# Minibinder variants against a cartilaginous fish parvalbumin

A leucine sits amid a run of alanines on a helix near the N terminus of the target, a parvalbumin from Chondrichthyes, the cartilaginous fishes. The binder is a helical miniprotein of 86 residues.

Target sequence: MGITDYLDAGDVAAALAQCKAADSFSFKQFCATSGLAKKSSDTVNKIFNIIDEDGSGYIEAKELKFFLQNFSSDARELGDSEIKTVLSAMGMSDDGKMNATEFQKLVSA

Starting binder sequence: SEERLEREIEKLIEIVRKMIAIAPPEIRNIFEFAIDLLEHGEKRLPFALALFQYLQRNLAGISPEIDKNIAEIIEKLKELIHEHHQ

Folding the sequences together gives this model.
């Protein structure tokens, strides 16, 4: 069961198109365009678990680097500045990781 | 055939390039991404179709020329996908 089972393929394609250029990624914009921001907490949690590959309960900077590749295997990696921007938006510790509750808040922001 | 598929895809890419020339700047990046999908060939045709269907839903009314071209691309992509699915 992949992320594309929960999101419209056209919405995902458009979201990836909007952030194709280096340093153009906005988490809020991506969630809005892909439709993720409108999904239930249960669906968002399922997507969190897909991104959390090792089941640690956290999305780390390593998983954020490959965030877009969860939506299309050809997608680019996020750059360090984009990753820092995502983690900064949470106002959380600088340990470089995000739990399911923080992910829900960031998706809904 | 693969040669015919490539020629038909090239025709679609040309249509998209013409749309880029007249598109508002804020939507050019999406058309450029669409060309990128089409250049990946048969594998990405379903994803390209989904993108143009998104554009049809969200860009209707910006330009009659763009509306017409998006509709034609959608119908052609459906044809190409069905020919190669079988």
């Amino acid at each position: 069961m992949g992320i594309t089972d929960y999101l419209d393929a056209g919405d995902v394609a458009a979201a990836l198109a909007q952030c194709k250029a280096a340093d153009s990624f906005s988490f809020k914009q991506f969630c809005a365009t892909s439709g993720l921001a409108k999904k239930s907490s249960d669906t968002v949690n399922k997507i969190f678990n897909i991104i959390d590959e090792d089941g640690s309960g956290y999305i780390e900077a390593k998983e954020l680097k490959f965030f877009l590749q969860n939506f299309s295997s050809d997608a680019r990696e996020l750059g360090d500045s984009e990753i820092k921007t995502v983690l900064s938006a949470m106002g959380m510790s600088d340990d470089g990781k995000m739990n399911a509750t923080e992910f829900q808040k960031l998706v809904s922001a | 055939s693969e040669e015919r598929l490539e020629r038909e895809i090239e025709k679609l890419i040309e249509i998209v390039r013409k749309m880029i020339a007249i598109a508002p700047p804020e939507i050019r990046n999406i058309f450029e991404f669409a060309i990128d999908l089409l250049e990946h060939g048969e594998k990405r045709l379903p994803f390209a179709l989904a993108l143009f269907q998104y554009l049809q839903r969200n860009l209707a009314g910006i330009s009659p020329e763009i509306d017409k071209n998006i509709a034609e691309i959608i119908e052609k992509l459906k044809e190409l996908i069905h020919e190669h699915h079988q």

Every structure here, and every gain, loss or tie, is computed rather than measured. Each variant is compared with the parent sequence, meaning the best design up to that point. Changes are always in the binder, which starts without a reliably modelled position on the target.

## Y to L at position 54

Against the target, the variant with Y to L at position 54 is predicted to perform worse than the parent sequence. Neither design docks convincingly, so contacts cannot explain the cost of this helix 3 change. Y54 stays.

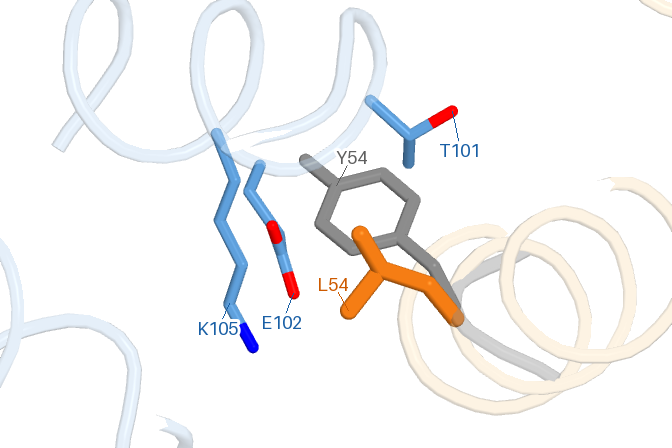
Y to L at position 54, with the old binder laid onto the new pose, showing the old side chain in gray, the new in orange and target T101, E102 and K105 in blue. Throughout, dashed lines are the polar contacts of just the one model drawn; a bond that most other predictions lack is treated as absent in the text.

## N to P at position 29 and F to Y at position 33

Once N to P at position 29 and F to Y at position 33 are in the sequence, predicted affinity is higher. A credible complex appears, in which Y33 on helix 2 lies against target A13, L16, A17 and K20, while P29 grazes target A17. The added hydroxyl or proline's stiffer backbone could be responsible. Both changes carry forward.

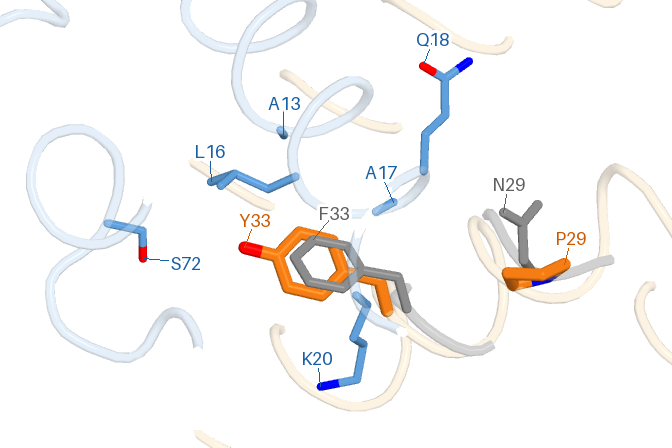
N to P at position 29 and F to Y at position 33, with target A13, L16, A17, Q18, K20 and S72.

## F to L at position 47

If F to L at position 47 is made, the binder is expected to bind better. On helix 3, F47 covers target A9, V12, A13 and L16, whereas leucine only brushes A9 and A13. Binder Y33 also loses target L16. These thinner contacts do not explain the gain, but L47 joins the parent sequence.

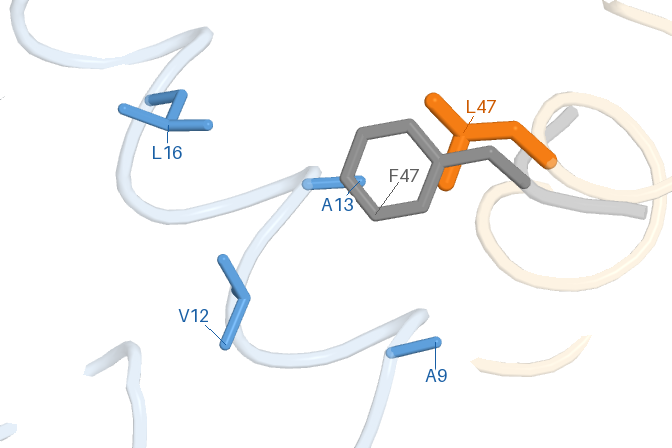
F to L at position 47, with target A9, V12, A13 and L16.

## I to Y at position 30

Predicted affinity for I to Y at position 30 is improved. Isoleucine on helix 2 meets only target A17, while tyrosine spans A14, A17 and Q18 and hydrogen bonds to Q18, so its reach probably helps. Elsewhere, binder Y33 regains target L16, binder L47 settles against target A13, and binder H40 hydrogen bonds to target D74. Y30 is kept.

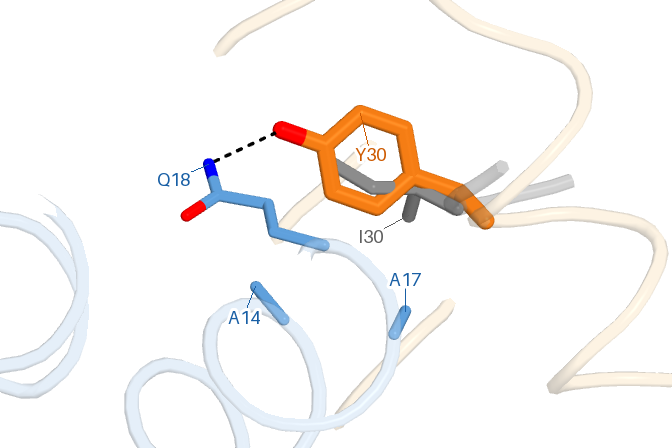
I to Y at position 30, with target A14, A17 and Q18.

## L to F at position 47 and L to Y at position 59

Judged against the parent sequence, L to F at position 47 with L to Y at position 59 confers improved predicted binding. The restored ring adds target V12 and L16 to leucine's contacts with A9 and A13, though binder H40 loses its hydrogen bond. Position 59 on helix 3 has no lasting target contact with either side chain.

Leucine fares better at position 47 in the earlier background, so the ring's value may depend on Y30, or Y59 may help indirectly. Both changes carry forward, with the credit unresolved.

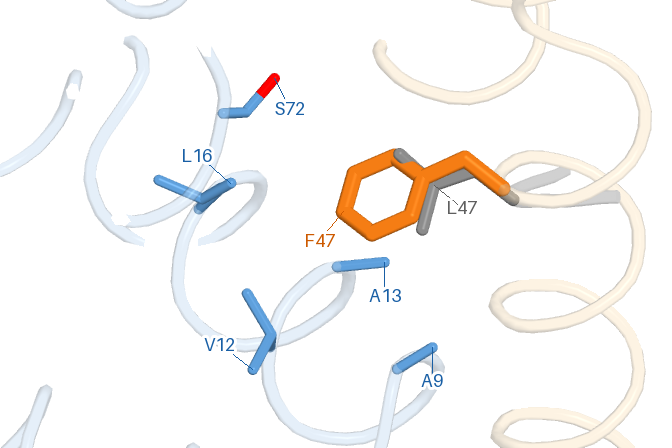
L to F at position 47, with target A9, V12, A13, L16 and S72.

## P to M at position 29 and R to S at position 44

I'd call P to M at position 29 with R to S at position 44 neutral for predicted binding. Methionine trades proline's faint touch on target A17 for packing against Q18. Serine on helix 3 gives up arginine's salt bridge to target D74 and scarcely reaches that loop residue. The effects may cancel or both be small, and neither change is kept.

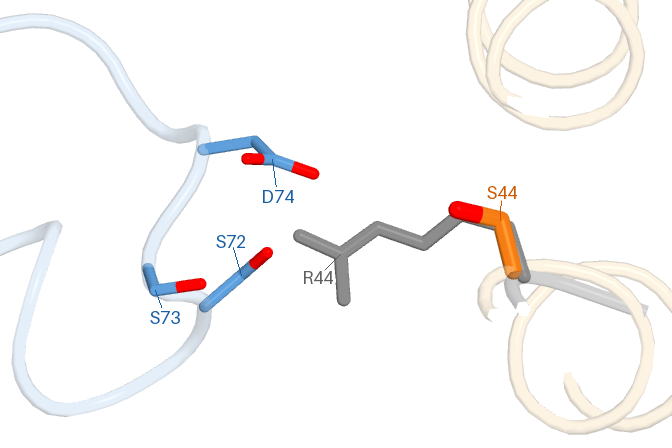
R to S at position 44, with target S72, S73 and D74.

## Y to I at position 54 and R to H at position 57

The variant with Y to I at position 54 and R to H at position 57 is predicted to perform far worse than the parent sequence, and it has no dependable placement. In the parent, Y54 rests on target G10, D11 and A14, and R57 forms salt bridges with target D8 and D11. Shorter, mostly neutral histidine probably cannot replace those bridges, and isoleucine lacks the ring's broad face. Either could drive the loss, and both are dropped.

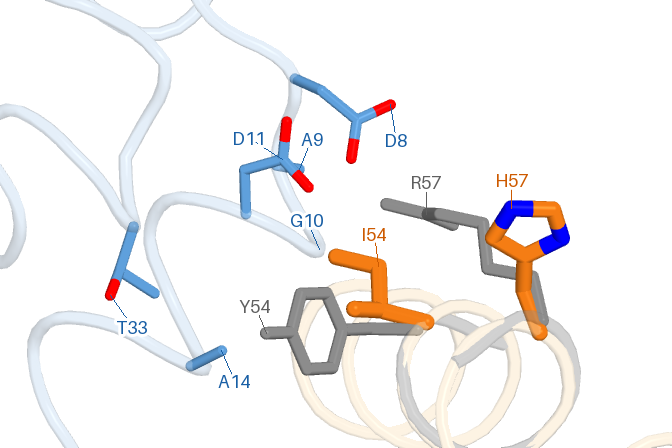
Y to I at position 54 and R to H at position 57, laid onto the earlier pose, with target D8, A9, G10, D11, A14 and T33.

## R to W at position 44 and Y to Q at position 54

With R to W at position 44 and Y to Q at position 54 in the sequence, computed affinity is about unchanged. Tryptophan replaces the salt bridge to target D74 with packing. Glutamine loses target A14 but keeps G10 and D11 and hydrogen bonds to D11, which may compensate for the missing ring. The parent sequence stands.

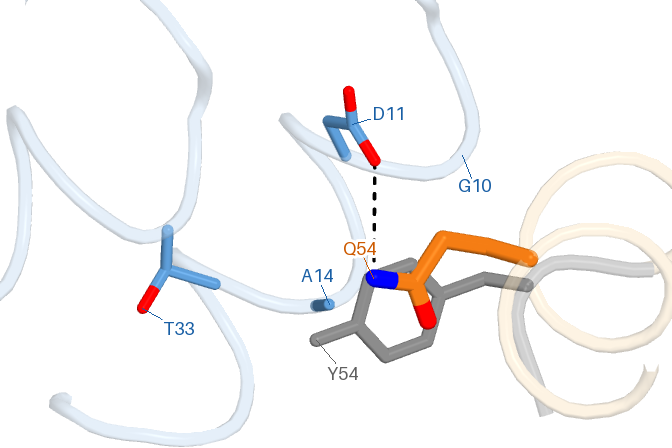
Y to Q at position 54, with target G10, D11, A14 and T33.

## R to N at position 44

If R to N at position 44 is made, the binder is predicted to bind about equally well. Asparagine only skims target D74, so this single change suggests that arginine's salt bridge adds little, perhaps because water competes for both charges. R44 remains.

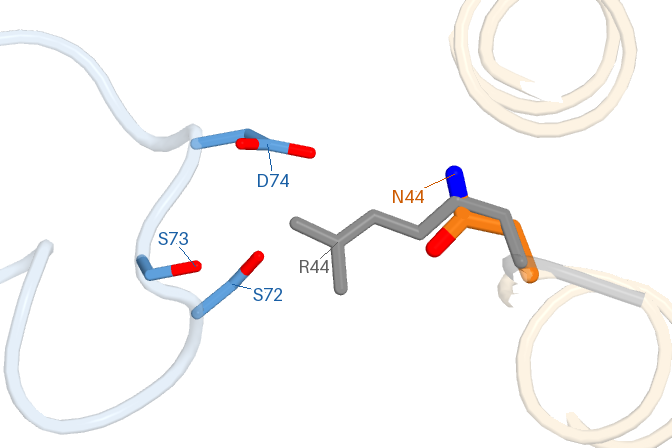
R to N at position 44, with target S72, S73 and D74.

## H to K at position 40

Modelled affinity for H to K at position 40 is essentially unaltered. Histidine on helix 2 hardly meets target D74, and lysine leans against it without forming a salt bridge. Closer contact with this loop seems to earn little, and H40 stays.

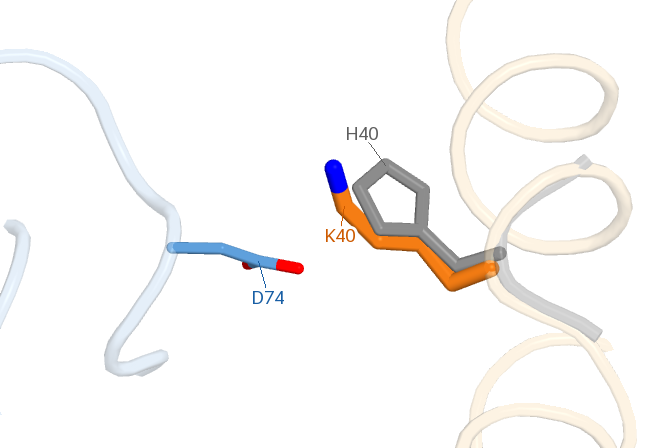
H to K at position 40, with target D74.

## Y to T at position 30

Compared with the parent sequence, Y to T at position 30 confers diminished predicted binding. Threonine retains target A17 but loses A14 and Q18, including the hydrogen bond. Its footprint matches that of the earlier isoleucine, suggesting that short, branched side chains cannot cover this patch. Y30 is retained.

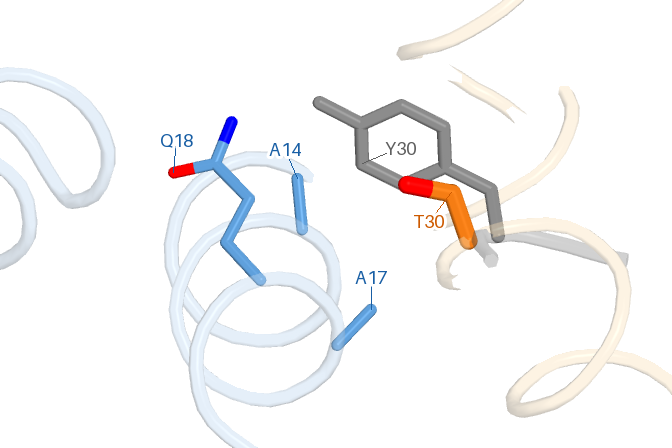
Y to T at position 30, with target A14, A17 and Q18.

## A to Y at position 50 and L to I at position 51

I'd call A to Y at position 50 with L to I at position 51 a heavy loser for predicted binding. On the parent's helix 3, A50 sits against target A9, and L51 against target A13 and A14. The variant cannot be placed with confidence. Tyrosine may crowd the helices apart, or isoleucine's branching may spoil the fit. Neither is kept.

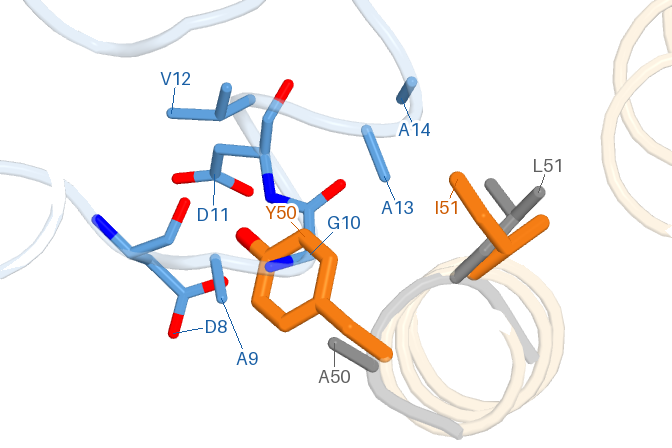
A to Y at position 50 and L to I at position 51, laid onto the earlier pose, with target D8 through A14.

## L to D at position 51

The variant with L to D at position 51 performs far worse than the parent sequence in the prediction. Leucine's packing on target A13 and A14 gives way to an uncertain binding position. Alanine methyl groups offer a carboxylate no partner, so burying its charge is probably costly. The change is discarded.

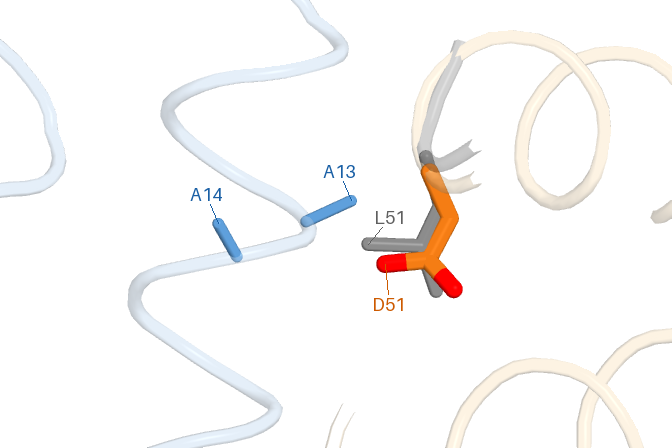
L to D at position 51, laid onto the earlier pose, with target A13 and A14.

## L to S at position 51

Once L to S at position 51 is in the sequence, expected affinity is far lower. Serine merely grazes target G10 and A13, where leucine covers A13 and A14, and a regained hydrogen bond from binder H40 to target D74 does not compensate. Since serine is uncharged, the position appears to need nonpolar bulk. L51 stays.

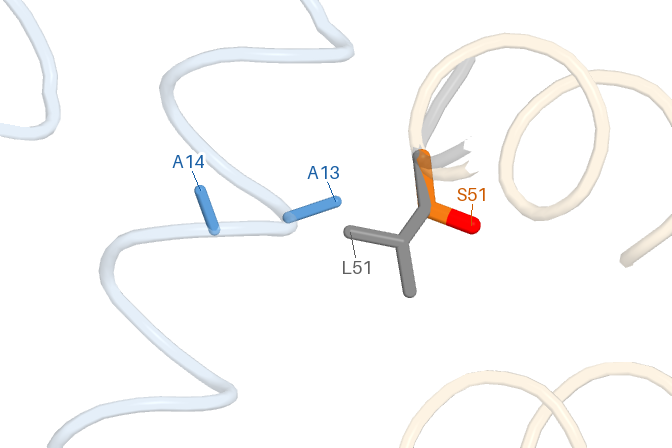
L to S at position 51, with target A13 and A14.

## Y to M at position 30 and D to Y at position 36

If Y to M at position 30 and D to Y at position 36 are made, the binder is expected to bind about as well. Methionine holds target A14 and Q18 but loses A17 and the hydrogen bond. On helix 2, Y36 keeps aspartate's contact with target K20 and adds a hydrogen bond to target D74. Methionine's length may suffice, or Y36 may offset a loss. Neither carries forward.

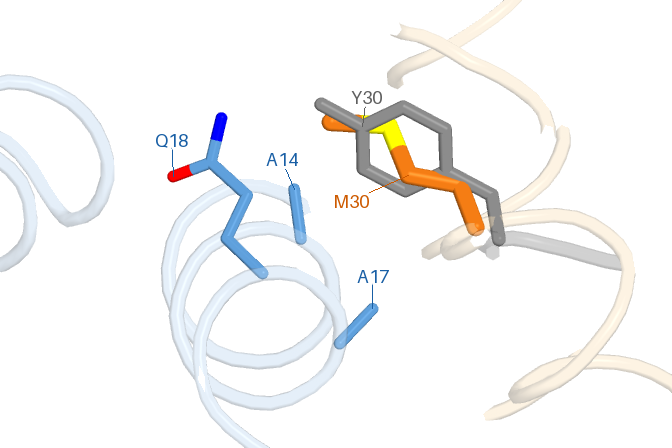
Y to M at position 30, with target A14, A17 and Q18.

## A to N at position 50

Predicted affinity for A to N at position 50 is severely compromised. Asparagine still contacts target A9, as alanine does, but binder F47 loses its hold on that residue. A larger, polar side chain probably disturbs the close approach of the helices. A50 is retained.

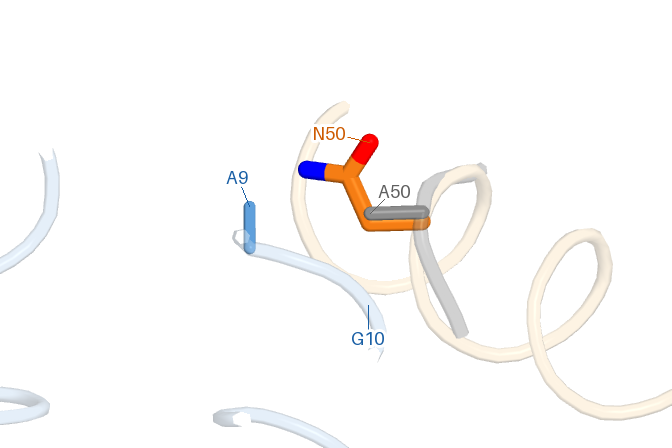
A to N at position 50, with target A9 and G10.

## D to Q at position 36

Judged against the parent sequence, D to Q at position 36 confers no appreciable change in predicted binding. Glutamine keeps the packing against target K20 and adds a hydrogen bond to it, which may simply replace aspartate's attraction to the positive charge. D36 stays.

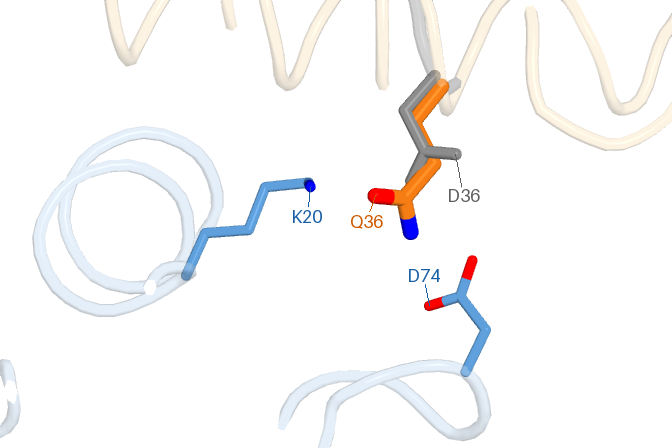
D to Q at position 36, with target K20 and D74.

## The resulting design and the target's preferences

The best design is predicted to bind far better than the start and has a confidently modelled interface. It carries N to P at position 29, I to Y at position 30, F to Y at position 33 and L to Y at position 59, with position 47 back at phenylalanine.

Final binder sequence: SEERLEREIEKLIEIVRKMIAIAPPEIRPYFEYAIDLLEHGEKRLPFALALFQYLQRNYAGISPEIDKNIAEIIEKLKELIHEHHQ

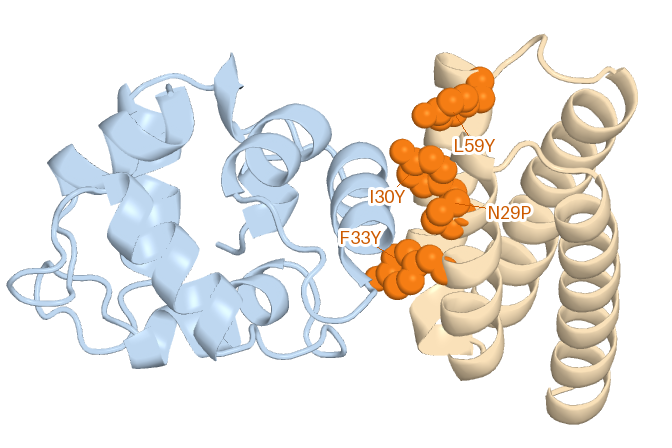
The whole final complex, with the target in pale blue, the binder in pale orange and side chains that differ from the start as orange spheres.

The predictions favor covering the target's alanine-rich helix with large side chains from binder helices 2 and 3. Position 30 does best with enough length to reach target A14 and Q18, as tyrosine has. Binder Y33 and F47 both cover target A13 and L16, although neither gain is isolated and the preference at position 47 may depend on context. The clearest preferences are for a small alanine at position 50 and a nonpolar leucine at position 51.

At the polar edge, the favored design sets Y54 over target G10 and D11 and pairs R57 with target D8 and D11, and glutamine appears tolerable at position 54. Binder positions 36, 40 and 44, facing target K20 and D74, accept varied side chains without predicted gain. The predictions argue against short, branched residues at position 30, added bulk at position 50, small polar or acidic residues at position 51, and giving up Y54 and R57 together.